# Reshaping a minibinder's interface with aminodeoxychorismate synthase

The surface of aminodeoxychorismate synthase that this binder covers is made largely of loops, bordered by pieces of helix and strand, and it mixes aromatic side chains with small polar and charged ones. The binder, an 82-residue miniprotein, meets it mainly with its first two helices.

Target sequence: MTTPPAAPRVAVIDNYDSFTYNLVHYLGEMGGDPHVFRNDATTLDELAAHDLLLISPGPGAPADAGLSVEAVRALSGRLPILGVCLGHQAIAEAFGATVVRGTPVHGKTSPVHHDGSGVLAALPDPFTATRYHSLVVDPDSLPAVLTGTARTADGTLMGLRHREHPTFGVQFHPESVLTPEGKQLIANFLECHVD

Starting binder sequence: QSSWEKYMEYHKEFQKLFYRKLKEQGASEEEIVFKLYEIYQKISYKGKYTLEEIREKLRSFGFSDEDADRLIEIVKKIWKAR

A model of the two together, with the target as the first chain:
């Protein structure tokens, strides 16, 4: 960087998730300027005034995630979007994929195999990631505009992206200390913004 | 309360106490992280779990009554601030 640009402003939709704190910390550490909005106390215009959009984890299904699904529908293609866990599912739902109940994962790490695209650039293949979820995106339901980018060995979808927009989802938790590549993933997301 | 600074400080307090006490009891980092995810799911879900249900879950992790009560006081602050 030959000139120090202003830190990219990241709108964070908080789905009332206790780990939004960890995501905000990582965003700040990696050079972003996070601004947090509750999923039921913001507007599309407010979110669109930022450089990037991150959608947090949270309890329940995408229907319980306030503005999250609508924000993806309206803002994908207008600014980079990263959805984490519930946010990944909200991206899938926004484009017509199906979120289904999988085998519950109540805390473990898994090797995640991936294609090195988008936010996964330059990450080891596989890398270790923390998982905590009971819902997954059905990989057979992905519409043409979305593609799977990461999976566990048993085929569980761990990542997706829009084929044309810088819109990315990850089912795992990059904010966990047990996901060693999580900060690099966040840095890759921040680099999607071109000032 | 919409101040994310207070909300973030209470989460920092919760995590520091949670990690310290379980580490003192010999829990591995992996065990502590997964228990944190489990309790945080209950704390995060608006209106689904009572403070007593959360306290009982904390006790099941091995916290003393005193430490569980300290963690519950922080949960009250988190809920008031969110």
């Amino acid at each position: 960087m030959t000139t120090p640009p202003a830190a990219p402003r990241v709108a964070v939709i908080d789905n009332y998730d206790s780990f939004t704190y960890n995501l905000v910390h990582y965003l700040g550490e990696m050079g972003g300027d996070p601004h947090v909005f509750r999923n039921d106390a913001t507007t599309l215009d407010e979110l669109a005034a930022h450089d990037l959009l991150l959608i947090s984890p949270g309890p329940g299904a995408p229907a319980d995630a306030g503005l999250s699904v609508e924000a993806v529908r309206a803002l994908s293609g207008r600014l980079p979007i990263l959805g984490v866990c519930l946010g990944h599912q909200a991206i899938a739902e926004a484009f017509g994929a199906t979120v289904v109940r999988g085998t519950p994962v109540h805390g473990k790490t898994s090797p995640v195999h991936h294609d090195g695209s988008g936010v996964l650039a330059a990450l080891p293949d596989p890398f270790t990631a923390t998982r905590y979820h009971s819902l997954v995106v059905d990989p057979d339901s992905l519409p043409a505009v979305l593609t799977g980018t990461a999976r566990t060995a048993d085929g569980t979808l761990m990542g997706l992206r829009h084929r044309e927009h810088p819109t990315f989802g990850v089912q795992f938790h990059p904010e966990s200390v047990l996901t060693p590549e999580g900060k690099q993933l966040i840095a890759n997301f921040l680099e999607c913004h071109v000032d | 309360q919409s101040s994310w600074e207070k909300y973030m400080e209470y989460h920092k307090e919760f995590q520091k106490l949670f990690y310290r006490k379980l580490k003192e009891q010999g829990a591995s980092e992996e065990e502590i992280v997964f228990k944190l995810y489990e309790i945080y799911q209950k704390i995060s879900y608006k209106g689904k779990y009572t403070l007593e249900e959360i306290r009982e879950k904390l006790r099941s992790f091995g916290f003393s009554d005193e430490d569980a009560d300290r963690l519950i006081e922080i949960v009250k602050k988190i809920w008031k601030a969110r």

All structures and binding outcomes here are computer predictions, not measurements. Each mutant adds one substitution to the working design, meaning the best binder so far. Target residues are labeled as such, and all others belong to the binder.

## Helix 2 and the loop around target S176

When V33M is modeled, the complex is destabilized. V33, on helix 2, rests against target L178. Methionine keeps that contact and also reaches target S176 and V177, so lost packing cannot explain the result. A long, flexible chain may simply cost more to hold in place than a compact valine. V33 stays.

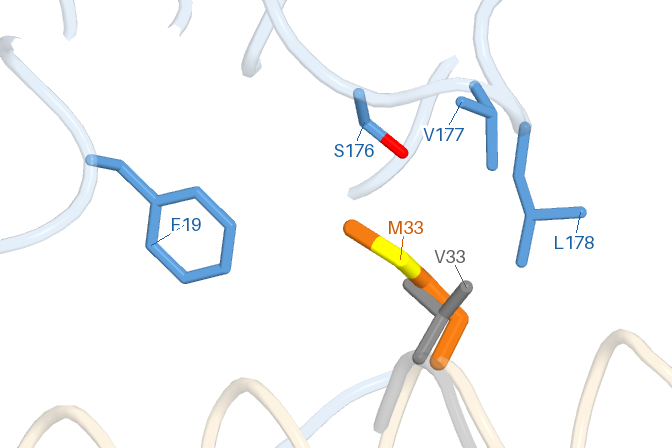
V33M beside target S176, V177 and L178, with the old side chain in gray, the new one in orange and target residues in blue. In every panel, a dashed line is a polar contact in that particular model; only those that persist from model to model count as bonds in the text.

Against the working design, Y37H is predicted to lose on binding. Y37 extends from helix 2 to target F19, T130, Y132, H173 and S176, and hydrogen-bonds to target E175. Histidine retains only target F19 and Y132, suggesting that its smaller, more polar ring cannot fill the site.

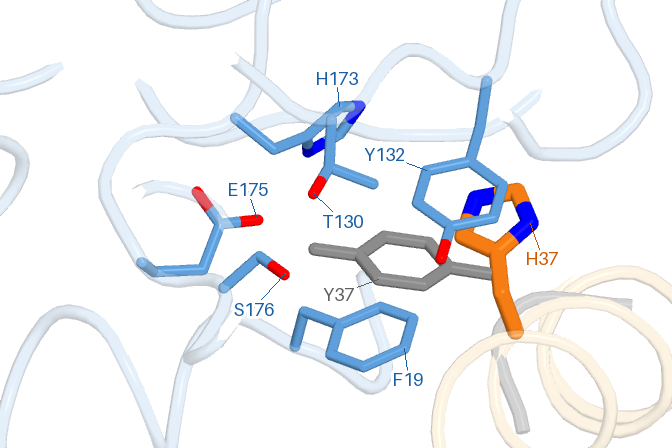
Y37H among target F19, T130, Y132, H173, E175 and S176.

## Around target S18 and F19

Carrying Y7W, the binder is expected to bind the target more readily. Y7, on helix 1, only grazes target D14, D17, S18 and R38, whereas tryptophan settles against target S18 and Y21. Its broader ring system probably turns a loose approach into useful packing. Y7W joins the working design.

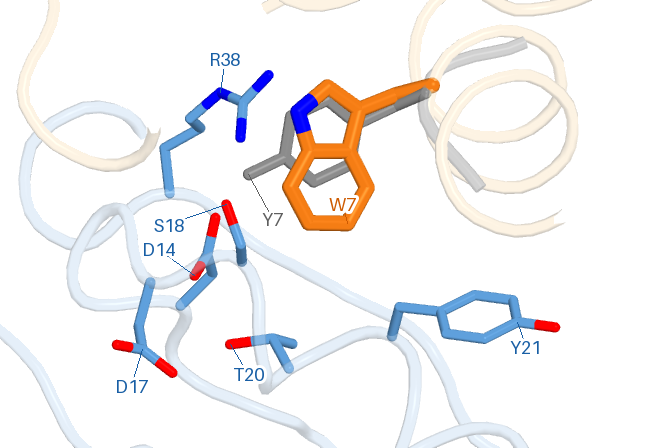
Y7W with target D14, D17, S18, Y21 and R38.

With Y37S, the modeled binder holds the target far less firmly. Serine keeps target F19 and Y132 but gives up the tyrosine's other partners. Elsewhere, W4 parts from target T20 and E29 from target V177. So short a side chain likely leaves a hollow in the interface.

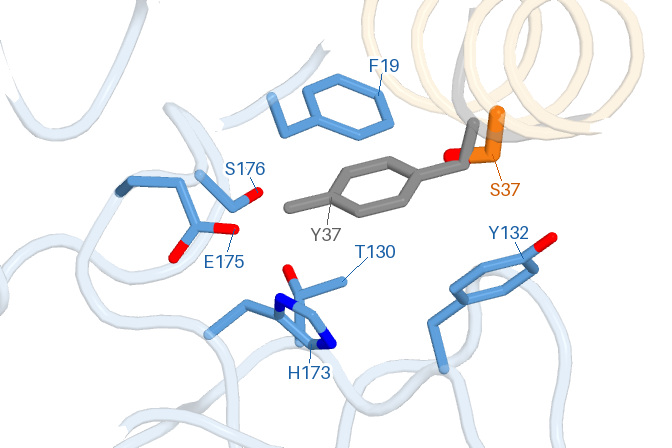
Y37S with target F19, T130, Y132, H173, E175 and S176.

Modeling S44V leaves the complex greatly destabilized. The hydroxyl of S44, on helix 2, hydrogen-bonds to both the backbone and side chain of target S18. Valine has no hydroxyl and merely brushes target Y16 and D17. W7 and H11 also lose their packing against target S18, so the branched side chain may disturb how both helices sit.

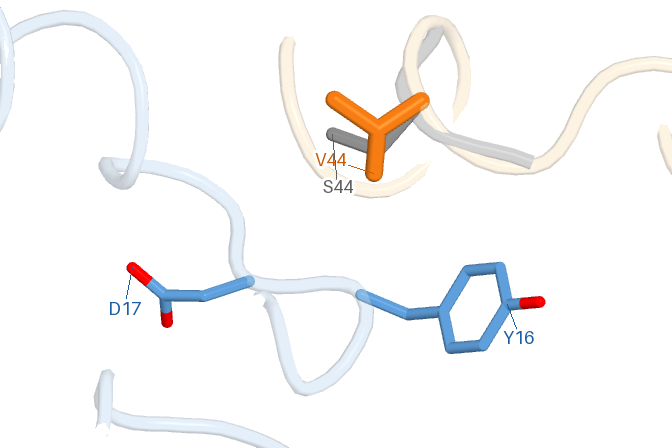
S44V near target Y16 and D17, with the old binder laid onto the new pose.

## Helix 1 and the neighborhood of target S18 and Y21

Compared with the working design, W4F is predicted to tie on binding. W4, early in helix 1, lies against target T20 and V36, and phenylalanine keeps only the latter. A smaller hydrophobic ring seems adequate here, but it brings no gain, so W4 stays.

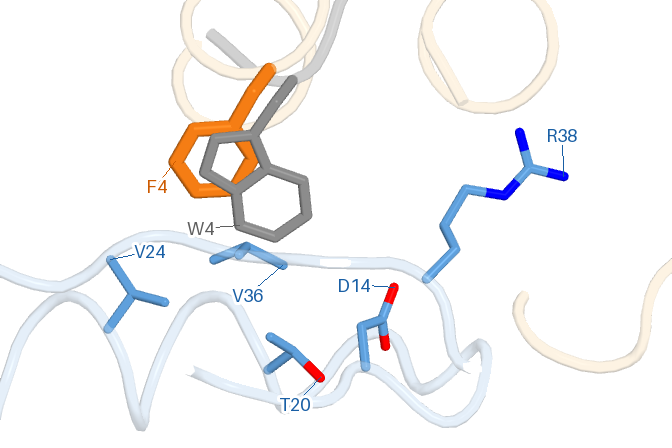
W4F with target D14, T20, V24, V36 and R38.

Given I43H, the binder is predicted to bind far less readily. I43, on helix 2, makes only glancing contact with target S18, and the mutant cannot be placed reliably on the target. The contacts do not explain this loss, though isoleucine may help support the binder's own fold.

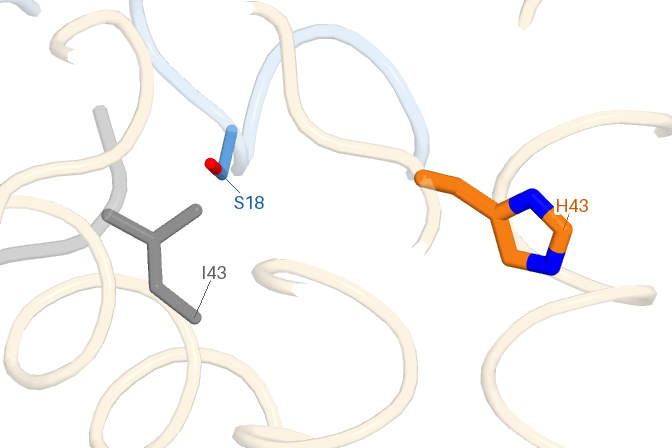
I43H near target S18, with the mutant laid onto the earlier design's pose.

With M8W, the binder's computed hold on the target is much weaker. M8, on helix 1, touches target Y21 and V24. Tryptophan keeps only target Y21, and E29 separates from target V177. A rigid, bulky ring probably follows this target helix less well than a pliable methionine.

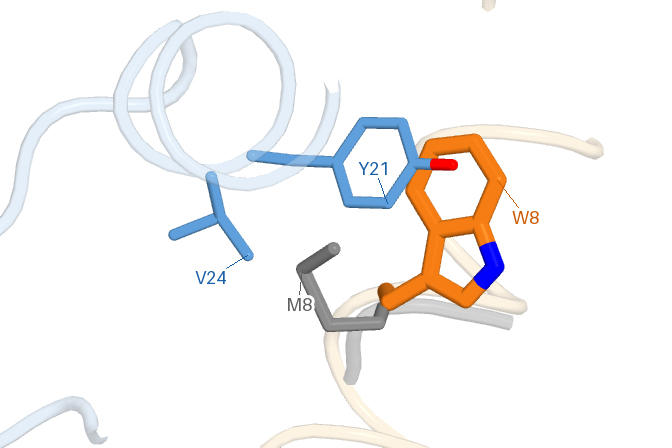
M8W beside target Y21 and V24.

## The loop and strand at target G107 and K108

When F34Y is modeled, the complex becomes less stable. F34, on helix 2, nestles against target G107, K108 and L178, and tyrosine trades these for target H106. W4 gains contact with target D14 and E38 a hydrogen bond to target Y132, without making up the difference. The added hydroxyl may push the ring out of its seat.

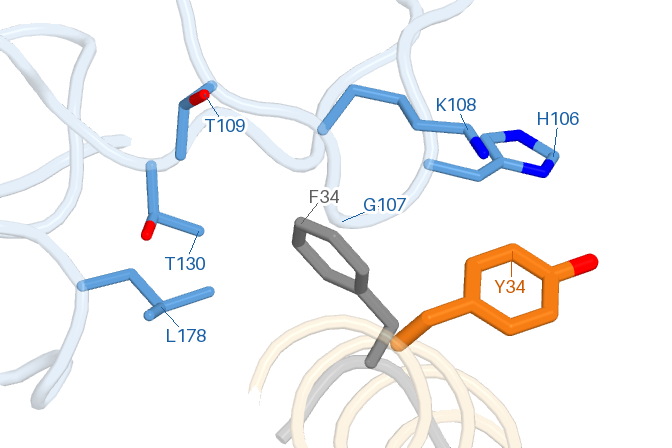
F34Y with target H106, G107, K108 and L178.

Against the working design, F34M is expected to lose heavily on binding. Phenylalanine covers target G107, K108 and L178, but the methionine mutant yields no trustworthy bound arrangement, so its contacts are unknown. Hydrophobicity alone seems insufficient. A flat ring may matter because it can lie against the backbone that glycine leaves exposed.

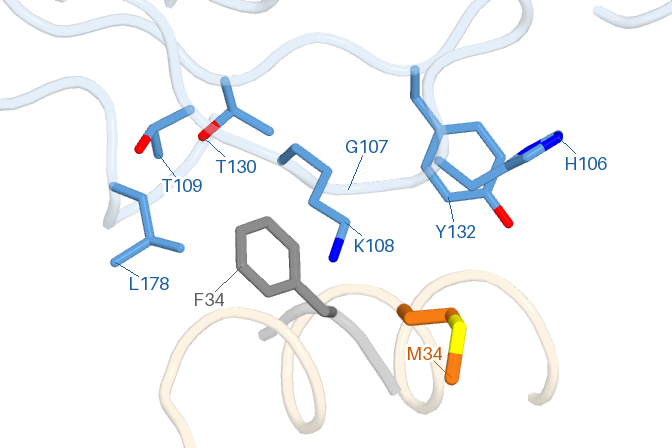
F34M with target G107, K108, T109 and L178.

Bearing F34R, the binder is predicted to bind less readily. Arginine abandons the ring's contacts and only skims target H106. W4 loses target T20, while R82 comes up against target R38, bringing two positive charges together. Both lost packing and repulsion could contribute, and F34 stays.

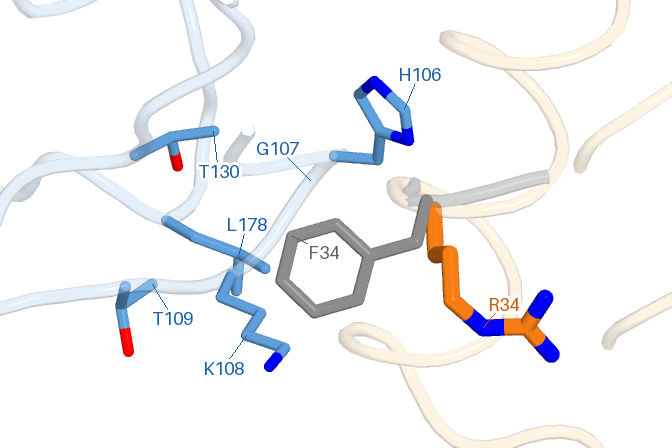
F34R near target H106, G107, K108 and L178.

## Helix 2 over target F19 and Y132

With Y40F, the modeled binder holds the target more firmly. Either ring at this helix 2 position sits against target S18 and F19. Meanwhile, W7 moves from target S18 to target Y16, M8 leaves target V24, and Q15 leaves target Y21. These shifts offer no clear explanation, but removing the hydroxyl may avoid burying an unpaired polar group. Y40F is carried forward with Y7W.

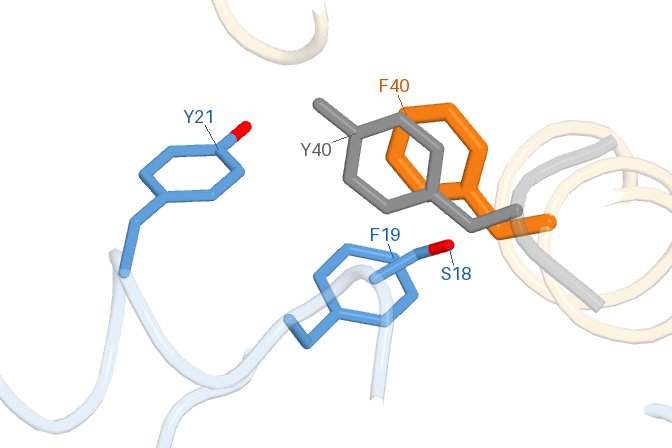
Y40F beside target S18, F19 and Y21.

Modeling Y37V destabilizes the complex. Of the tyrosine's partners, valine reaches only target F19 and Y132, as histidine and serine do. F34 also loses target T109, and Q41 loses target Y132. Although hydrophobic, valine is probably too short for this site.

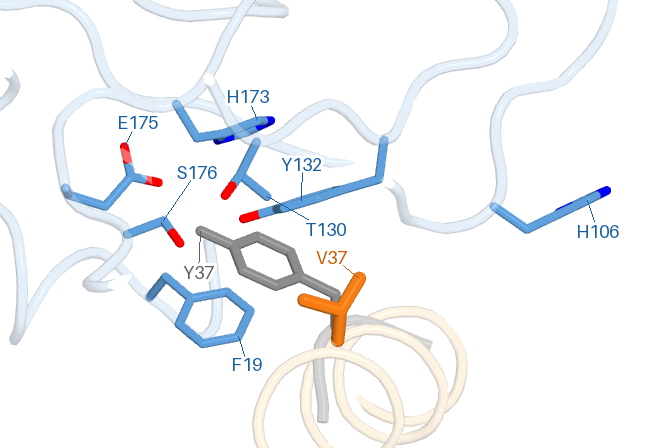
Y37V among target F19, T130, Y132, H173, E175 and S176.

Set against the working design, Q41Y is predicted to win on binding. Q41, on helix 2, touches target Y132, and tyrosine keeps that contact while adding target P59. Aromatic faces pack well against proline rings, which plausibly accounts for the gain. Q41Y joins Y7W/Y40F.

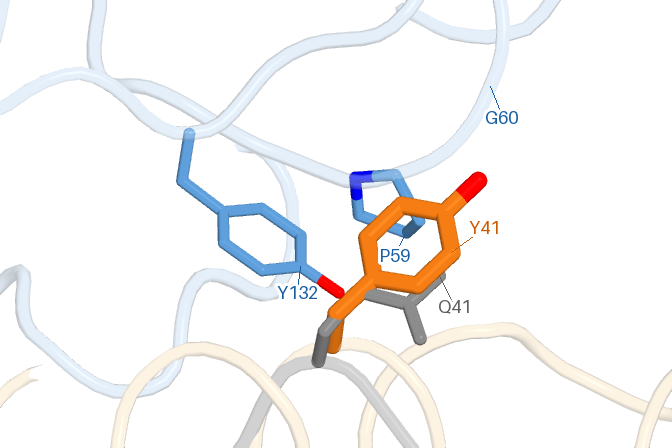
Q41Y with target P59, G60 and Y132.

## The flanks at target K108 and D14

Carrying F34E, the binder is expected to bind less readily. F34 now contacts target G107, K108, T109 and L178. Glutamate keeps the first two and forms a salt bridge with target K108, while E29 gains target L178. The charge pair apparently cannot repay the loss of the ring's nonpolar packing.

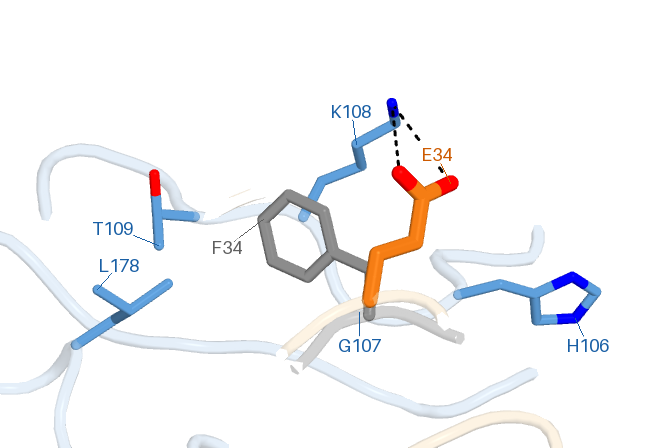
F34E beside target G107, K108, T109 and L178.

With W4Y, the binder's predicted grip loosens. In the current working design, W4 spans target D14, T20, V24, V36 and R38. Tyrosine adds a hydrogen bond to target D14 but releases target T20 and V24, and W7 loses its hydrogen bond to the backbone of target D17. New links from M8 to target V24 and Q15 to target N22 do not compensate. Since phenylalanine ties in an earlier design, the hydroxyl may be more at fault than the smaller ring.

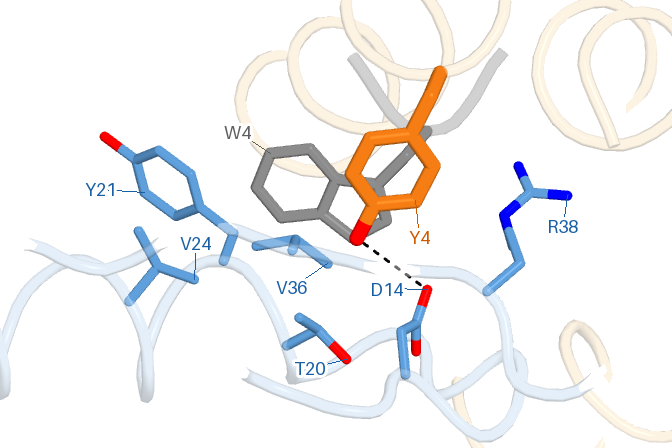
W4Y with target D14, T20, V24, V36 and R38.

## The sites at target H173 and S18

When Y37M is modeled, the complex is about as stable as before. Methionine preserves contact with target F19, T130, Y132 and H173, but loses target S176 and the hydrogen bond to target E175. F34 also slips off target T109. Histidine, serine and valine all miss target T130 and H173, so reaching these residues seems to matter more than the hydrogen bond. Y37 stays.

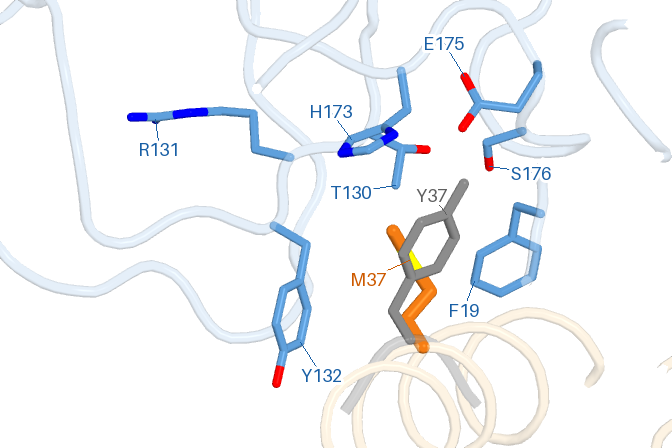
Y37M among target F19, T130, Y132, H173, E175 and S176.

Against the working design, H11S is predicted to lose by a wide margin. H11, on helix 1, both presses against target S18 and hydrogen-bonds to it, whereas serine offers only a hydrogen bond to its backbone. W4 loses target D14 and T20, although W7, M8 and Q15 gain contacts with target D17, V24 and N22, respectively. Histidine's combination of bulk and polarity probably helps seat the helix, and H11 stays.

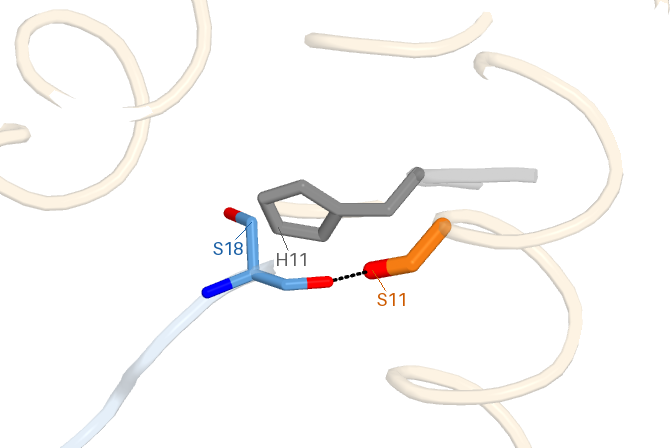
H11S beside target S18.

## The whole interface

The best design is Y7W/Y40F/Q41Y, which is predicted to bind far better than the starting binder.

Final binder sequence: QSSWEKWMEYHKEFQKLFYRKLKEQGASEEEIVFKLYEIFYKISYKGKYTLEEIREKLRSFGFSDEDADRLIEIVKKIWKAR

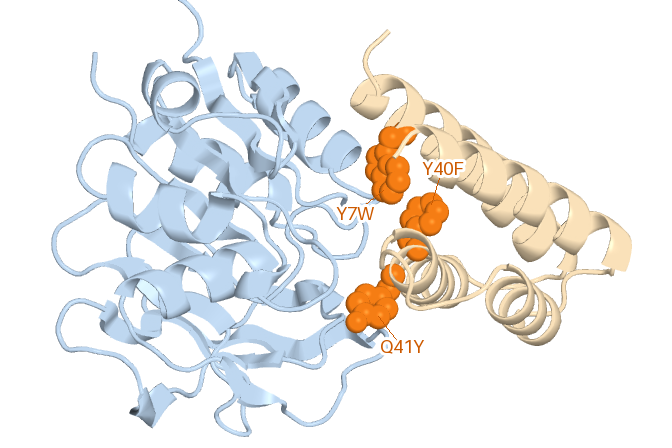
The final complex, with the target in pale blue, the binder in pale orange and the Y7W/Y40F/Q41Y side chains as orange spheres.

On helix 1, the predictions favor tryptophan or phenylalanine at position 4, near target V36, and tryptophan at 7, against the loop bearing target Y16 and D17. They prefer flexible methionine to tryptophan at 8, and histidine to serine at 11, facing target S18.

On helix 2, they favor compact valine at 33 and phenylalanine at 34, over target G107, K108 and L178. Position 37 calls for a side chain long enough to reach target T130 and H173, such as tyrosine or methionine. Phenylalanine suits 40, beside target F19, and tyrosine suits 41, between target P59 and Y132. I43 and S44 are worth keeping, although neither is a main contact in the final model.

The predictions argue against shortening positions 11 and 37, placing histidine at 43 or valine at 44, and adding a hydroxyl or charge at 34. On this surface, they generally favor well-fitted packing over a new hydrogen bond or salt bridge gained at its expense.